Scientist: The target is a lipocalin-like domain-containing protein from Bacteroidales: MKKIGVLLSAVLLLSLHTTLYSSDLTKSVQGTWTAKVADAPYGYQDYQVTIKQVEDKCVADITGSQLNVKNQELKEADGKLTTTVYAGENVKVVIWKEKNKVKGTADTSMGKLPIEFTRKKESKQ

The starting binder is a nanobody, numbered sequentially rather than by an antibody scheme: EVQVVESGGGLVQPGGSLRLSCAASGFKLRESVDNLGWYRQAPGNQHERVAIIRRSGKRKYPDSVKGRFTISRDNAKNTGYLQMNSLKSEDTAVYYCATTNSRDKTVRRFYWGQGTQVTVSS

The two are predicted to dock like this:
Amino acid sequence: MKKIGVLLSAVLLLSLHTTLYSSDLTKSVQGTWTAKVADAPYGYQDYQVTIKQVEDKCVADITGSQLNVKNQELKEADGKLTTTVYAGENVKVVIWKEKNKVKGTADTSMGKLPIEFTRKKESKQ
Amino acid sequence: EVQVVESGGGLVQPGGSLRLSCAASGFKLRESVDNLGWYRQAPGNQHERVAIIRRSGKRKYPDSVKGRFTISRDNAKNTGYLQMNSLKSEDTAVYYCATTNSRDKTVRRFYWGQGTQVTVSS
């Protein structure tokens, strides 16, 4: 009856290491970004996006003229970050990294719109 | 360059009707409208999609306008229409037409107009 205790301890340790490893994408995209959705309607084209870790969750603050969302959870799956935001309709947003660039798409009923991310440099003035 | 122009807006009484038009132009040879949609925005609100029509003719509406609004298209002219019946004060907004072209099916580029005002006054 005591062989199960050792196996459970090993599974818990593997789960912790898997959780820590899975945060590599989240760590690499943290910071403040300018996001441009050039093909979106007026008021939905330009954003500031701050990606951060809050407790055990990856979240985004999204600020635009028609959209102001705080602590929007980003879920990691298959090497990408996903979320759903309301912007005239429910829009699935997918974010991923290619080399040193962050890319994304906004899945709308009209089609998939590319998102261009540019890291925002800190300014001390 | 592709342009989208909305027209047909105006002032109407509750229960009235309007027909909006969407003219898309400036496509390259062998390009045409793929998806066509209508969105609206009232002051202080986000945009709301109120109709979409696929090239196949399949149409979708949210519950807020279903049964009152009808989207249609003329593929030969790259035009779309929104027939709005039984208008309510809640339908007051700027109406925008959105289109996608046929060449960029994997990453669709949307083309949007500047909008046409619809005012339903009681």

Where does it sit?

Colleague: It covers target loops around D39, Y44 and M110, and the strand from G111 to P114, using both CDRs and framework. The structures and binding effects are a prediction model's presumably reasonable guesses, not measurements. Mutations carry forward only when a design beats the running best.

Scientist: What about R108W with F110N in CDR3?

Colleague: Binder R108 only grazes the site, while F110 rests against target M110, G111 and L113. Predicted binding is reduced, and no reliable pose emerges. Polar asparagine may suit that greasy patch poorly, though either mutation could be responsible.

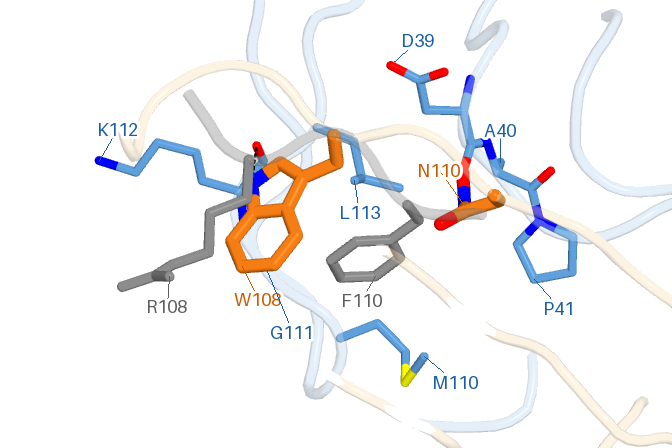
R108W and F110N near target M110 and L113, with old side chains gray, new ones orange and target residues blue. Only one of the repeated predictions is pictured each time, with dashes for its possible hydrogen bonds; the text follows the consensus of the predictions, so the two can differ.

Scientist: And N35Y, R54E and R109E?

Colleague: Binder N35 and R54 hydrogen-bond to the backbone of target M110 and S109, respectively, and R109 forms a salt bridge with target D39. This design is predicted to bind more weakly. Its placement is uncertain; charge repulsion or crowding by tyrosine could contribute.

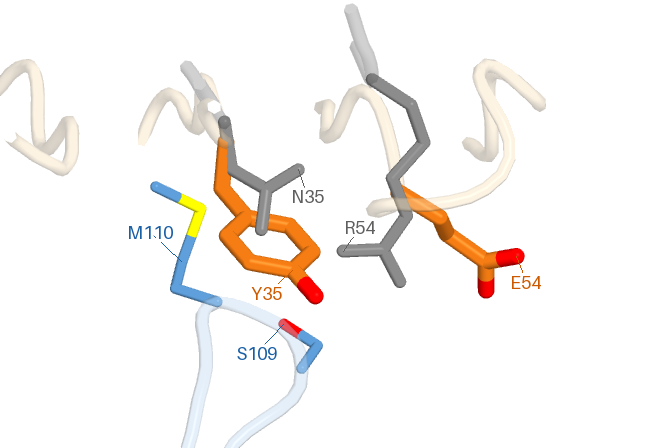
N35Y and R54E, overlaid on the earlier pose, beside target S109 and M110.

Scientist: What does R54H do alone?

Colleague: It replaces the CDR2 arginine bonded to target S109. Predicted binding is essentially unchanged, so arginine stays. Histidine merely brushes S109, and binder R109 loses its packing against target D39, suggesting that neither this packing nor the hydrogen bond is essential.

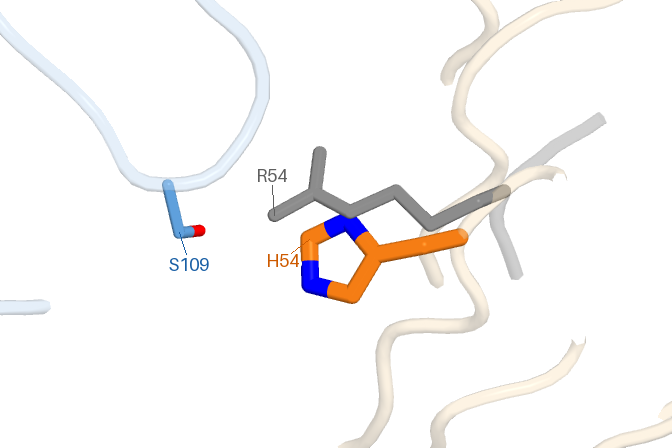
R54H beside target S109.

Scientist: How about N35F, T100V and R109Q?

Colleague: Binder N35 contacts target M110, T100 skims it, and R109 pairs with target D39. The predicted effect is negative, with no dependable pose. Giving up a hydrogen bond and a salt bridge is a plausible cause.

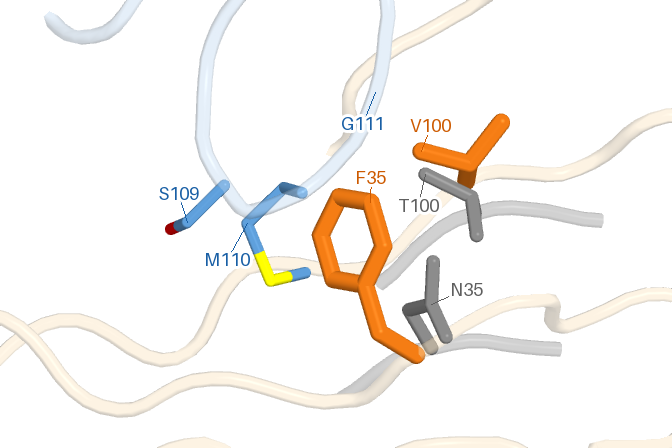
N35F and T100V, overlaid on the earlier pose, near target S109, M110 and G111.

Scientist: And F110H by itself?

Colleague: The phenylalanine covers target M110, G111 and L113. With histidine, predicted binding is reduced and the pose is unresolved. A ring alone seems insufficient; this patch probably wants a nonpolar partner.

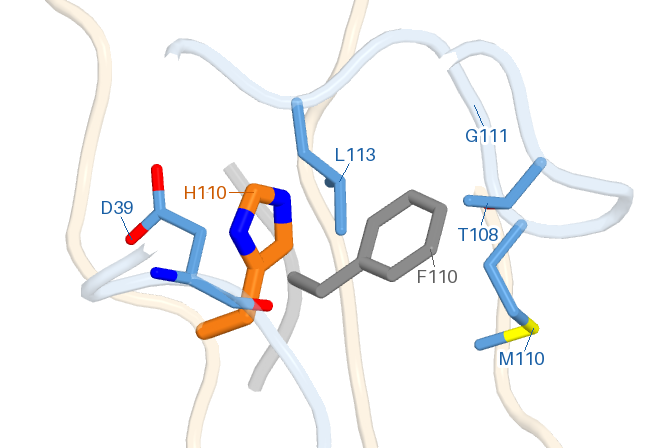
F110H near target M110, G111 and L113.

Scientist: What happens with G37I in CDR1?

Colleague: The glycine lies just within reach of target M110. The design is predicted to bind more weakly and has no clear placement. There may be no room for a branched side chain.

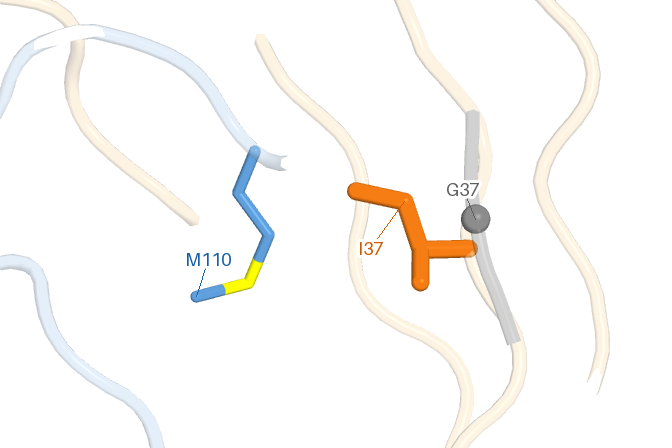
G37I beside target M110.

Scientist: And L36I, next door?

Colleague: That leucine also hardly meets target M110. Predicted binding is improved, making this the running best. Isoleucine touches just as little, so the contacts don't explain the gain.

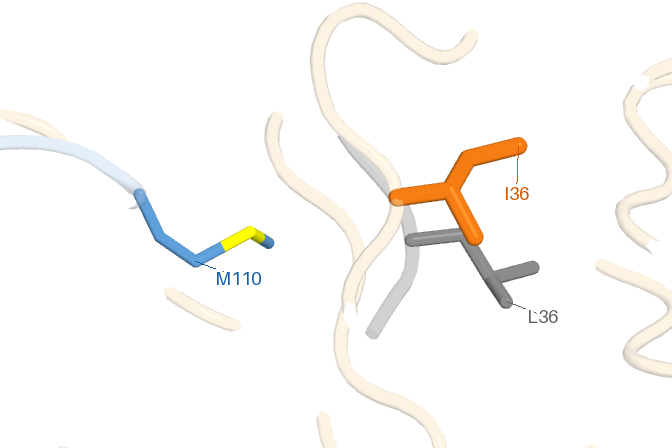
L36I beside target M110.

Scientist: What about R108W with F110L?

Colleague: Binder R108 now lies against target G111 and bonds backbone to backbone with target K112, while F110 keeps its hydrophobic patch. Predicted binding is greatly reduced. Without a trustworthy pose, the cause is unclear, and neither mutation can be singled out.

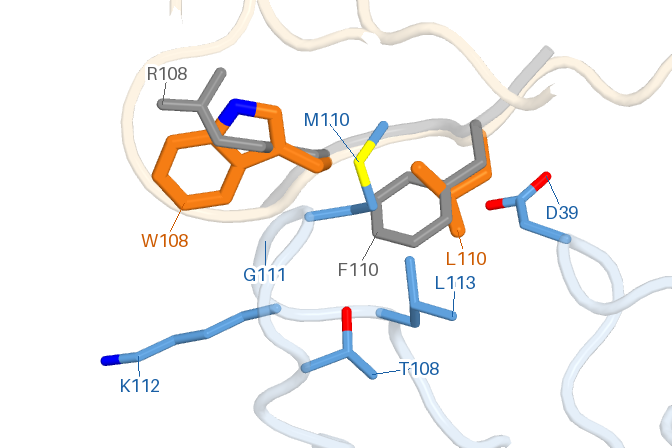
R108W and F110L near target M110, G111, K112 and L113.

Scientist: And N101Y, T106D and V107L in CDR3?

Colleague: Binder N101 has no lasting contact, T106 grazes target K112, and V107 sits on target P114. The predicted effect is positive, and all three carry forward. D106 forms a salt bridge with K112, and L107 reaches both K112 and P114. Lysine offers a charged tip and a greasy stem, so this pair may suit both, although contacts also shift elsewhere.

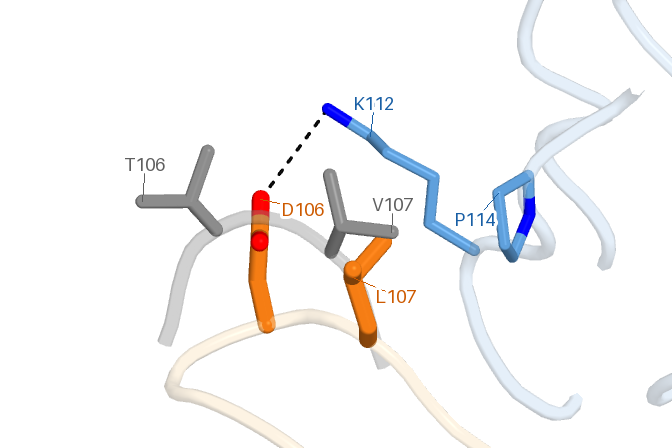
T106D and V107L beside target K112 and P114.

Scientist: What does T100G with F110L do?

Colleague: Binder T100 now touches target M110 and bonds to its backbone. F110 contacts target A40, P41, M110 and L113, with a backbone bond to D39. This design is predicted to bind more tightly and becomes the running best. G100 scarcely reaches M110, while L110 fits against target D39, M110 and L113 and still bonds to D39. Leucine preserves the nonpolar character, and glycine may let the loop resettle. The earlier loss with F110L therefore seems to depend on context.

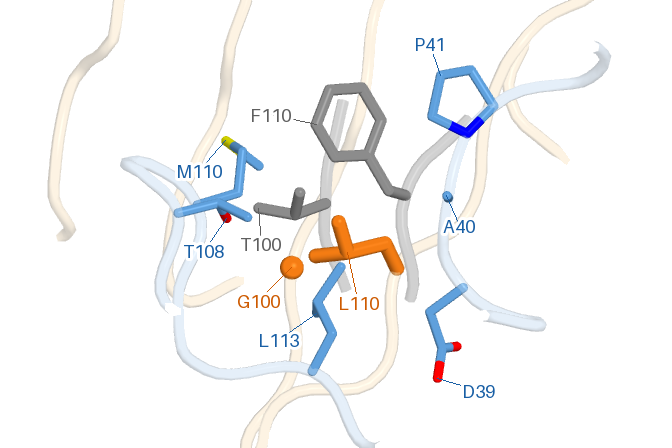
T100G and F110L near target D39, M110 and L113.

Scientist: How about K60E with R108W?

Colleague: Binder K60 makes no steady contact, and R108 lies along target G111 and K112. Predicted binding is improved, so both join the running best. W108 keeps the backbone bond and adds packing against K112. Binder Q46 gains contacts with target Y44 and G88, while some others disappear. Tryptophan may suit the lysine's stem, but it appeared in weaker designs earlier, and K60E could contribute.

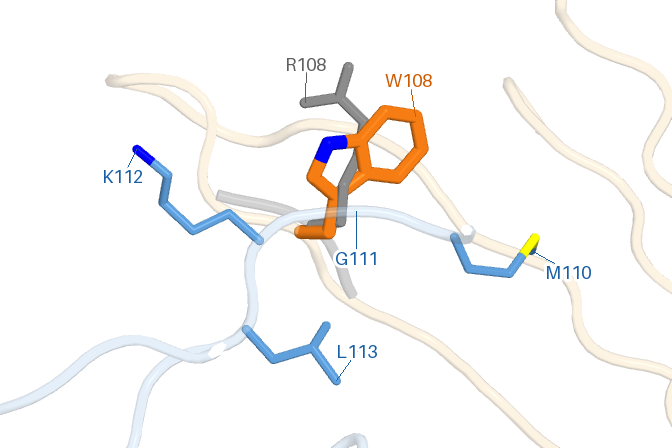
R108W beside target G111 and K112.

Scientist: And L29V with R54K?

Colleague: Binder L29 has no stable target contact, and R54 bonds to the backbone of target S109. The predicted effect is strongly negative. Lysine loses that bond, and binder Q46 loses its recent gains. Histidine gave up the same bond harmlessly, so something else, perhaps a change in CDR1 shape, probably matters.

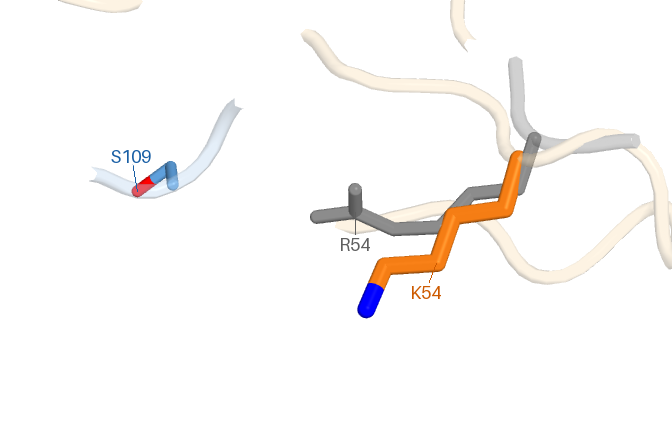
R54K beside target S109.

Scientist: What about I36M and L107D?

Colleague: Binder I36 skims target M110, and L107 leans on target K112. This design is predicted to bind much more weakly, with no settled pose. Aspartate might attract lysine but probably cannot replace leucine's packing; I36M may also cost something.

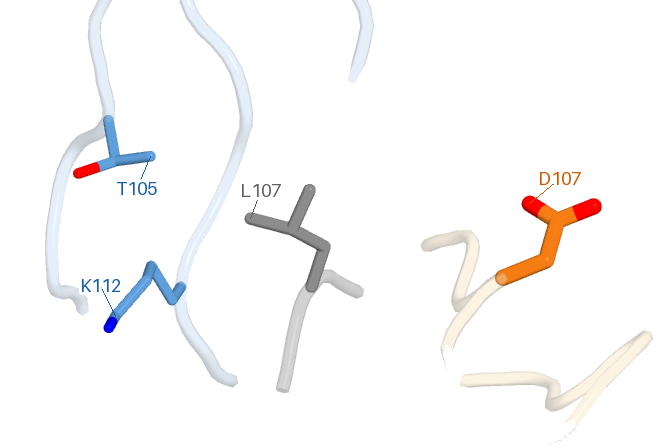
L107D, overlaid on the earlier pose, near target T105 and K112.

Scientist: And E31M, V33E and K105E?

Colleague: None of these binder residues consistently touches the target. Predicted binding is about unchanged, and the running best stands. Their replacements make no steady contact either, which may be why.

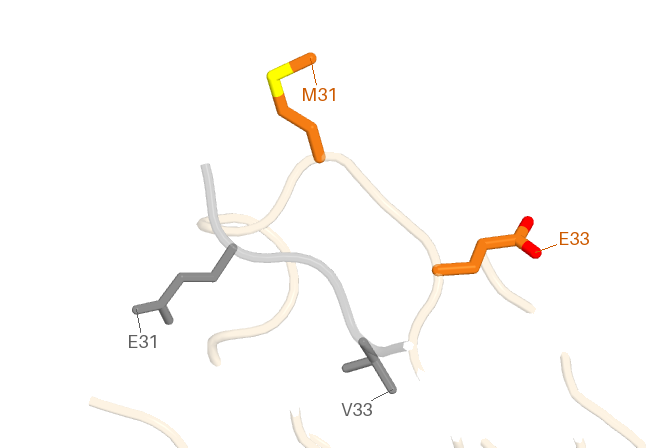
E31M and V33E, with the old binder overlaid on the new pose and no target residue close enough to draw.

Scientist: What about E31M alone?

Colleague: That CDR1 glutamate has no regular partner on the target. Predicted binding is reduced. Methionine finds none either, so contacts offer no explanation; the accompanying mutations may have offset its cost in the previous design.

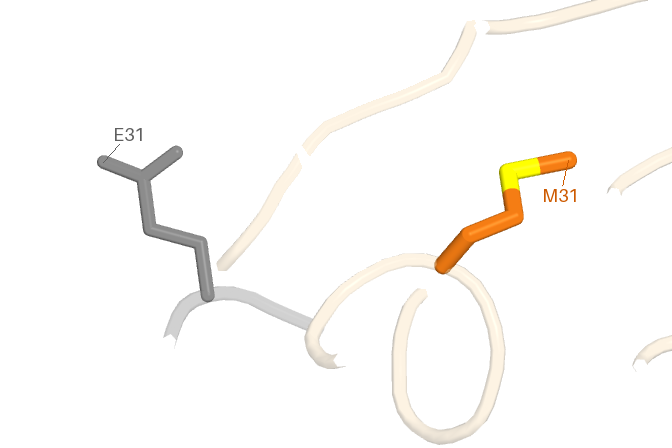
E31M, with the old binder overlaid on the new pose and no target residue nearby.

Scientist: And L107Q?

Colleague: The leucine rests against target K112. Predicted binding is sharply reduced, and the pose becomes uncertain. This isolates binder position 107, and since valine also supported a pose, the likely requirement is a hydrophobic side chain.

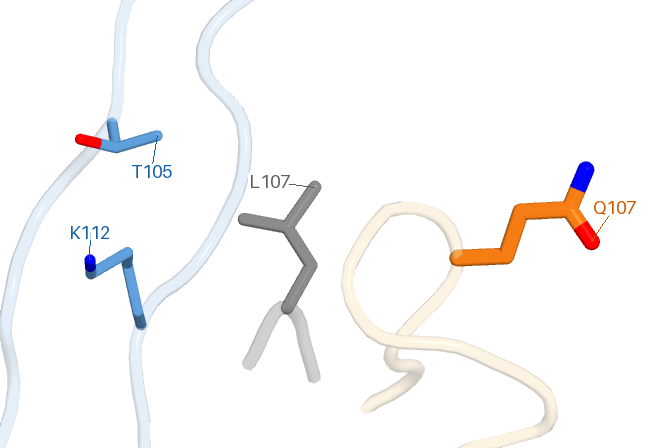
L107Q, overlaid on the earlier pose, near target T105 and K112.

Scientist: What do R30T and W108Q do?

Colleague: Binder R30 has no persistent contact, while W108 lies against target G111 and K112. The predicted effect is roughly neutral, so neither is kept. Q108 loses the K112 packing but retains the G111 contact and backbone bond, and binder L110 gains packing against target D39. At position 108, the backbone may matter more than the ring.

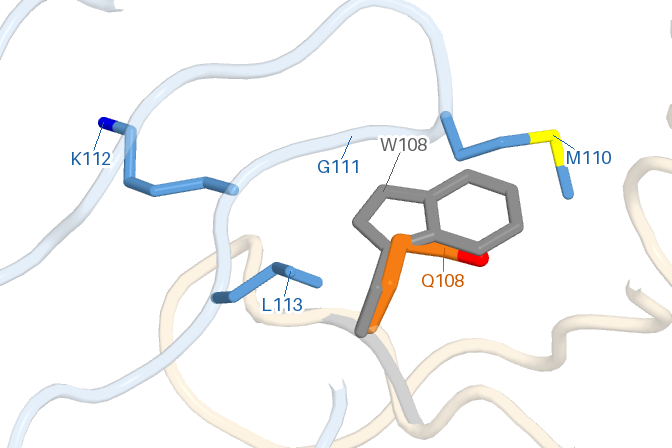
W108Q beside target G111 and K112.

Scientist: Which design is best overall?

Colleague: The one carrying L36I, K60E, T100G, N101Y, T106D, V107L, R108W and F110L. It has a confidently modelled interface and is predicted to bind far more tightly than the start: EVQVVESGGGLVQPGGSLRLSCAASGFKLRESVDNIGWYRQAPGNQHERVAIIRRSGKREYPDSVKGRFTISRDNAKNTGYLQMNSLKSEDTAVYYCATGYSRDKDLWRLYWGQGTQVTVSS

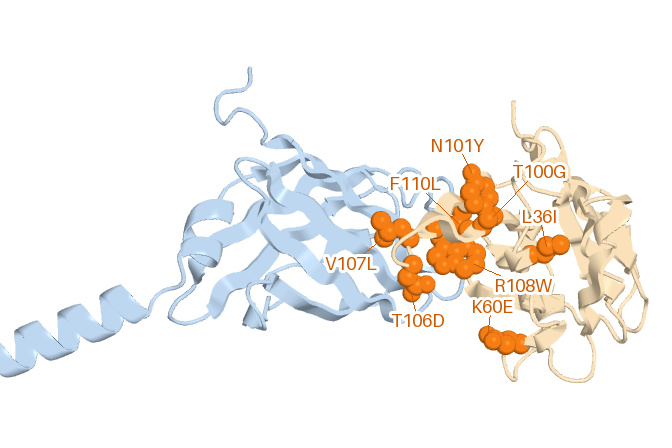
The final complex, with the target pale blue, the binder pale orange and side chains that differ from the start as orange spheres.

Scientist: So what does this target want from a binder?

Colleague: The predictions favor a CDR3 with a hydrophobic residue at 107 against target K112, a backbone bond from 108 to that lysine, and a nonpolar residue at 110 over target M110 and L113. Binder R109 supplies a positive charge for target D39, though its contribution is never isolated.

Around these, binder N35, Y39 and I52 surround target M110. Framework Q41, Q46, H47 and W112 hold the target loops containing P41, Y44 and Q66, although no mutation tests those framework residues.

The predictions also favor keeping binder I36, G37 and E31, despite little or no contact. They argue against polar side chains at binder positions 107 and 110 and, less certainly, against large aromatics at 35 or losing the charge at 109.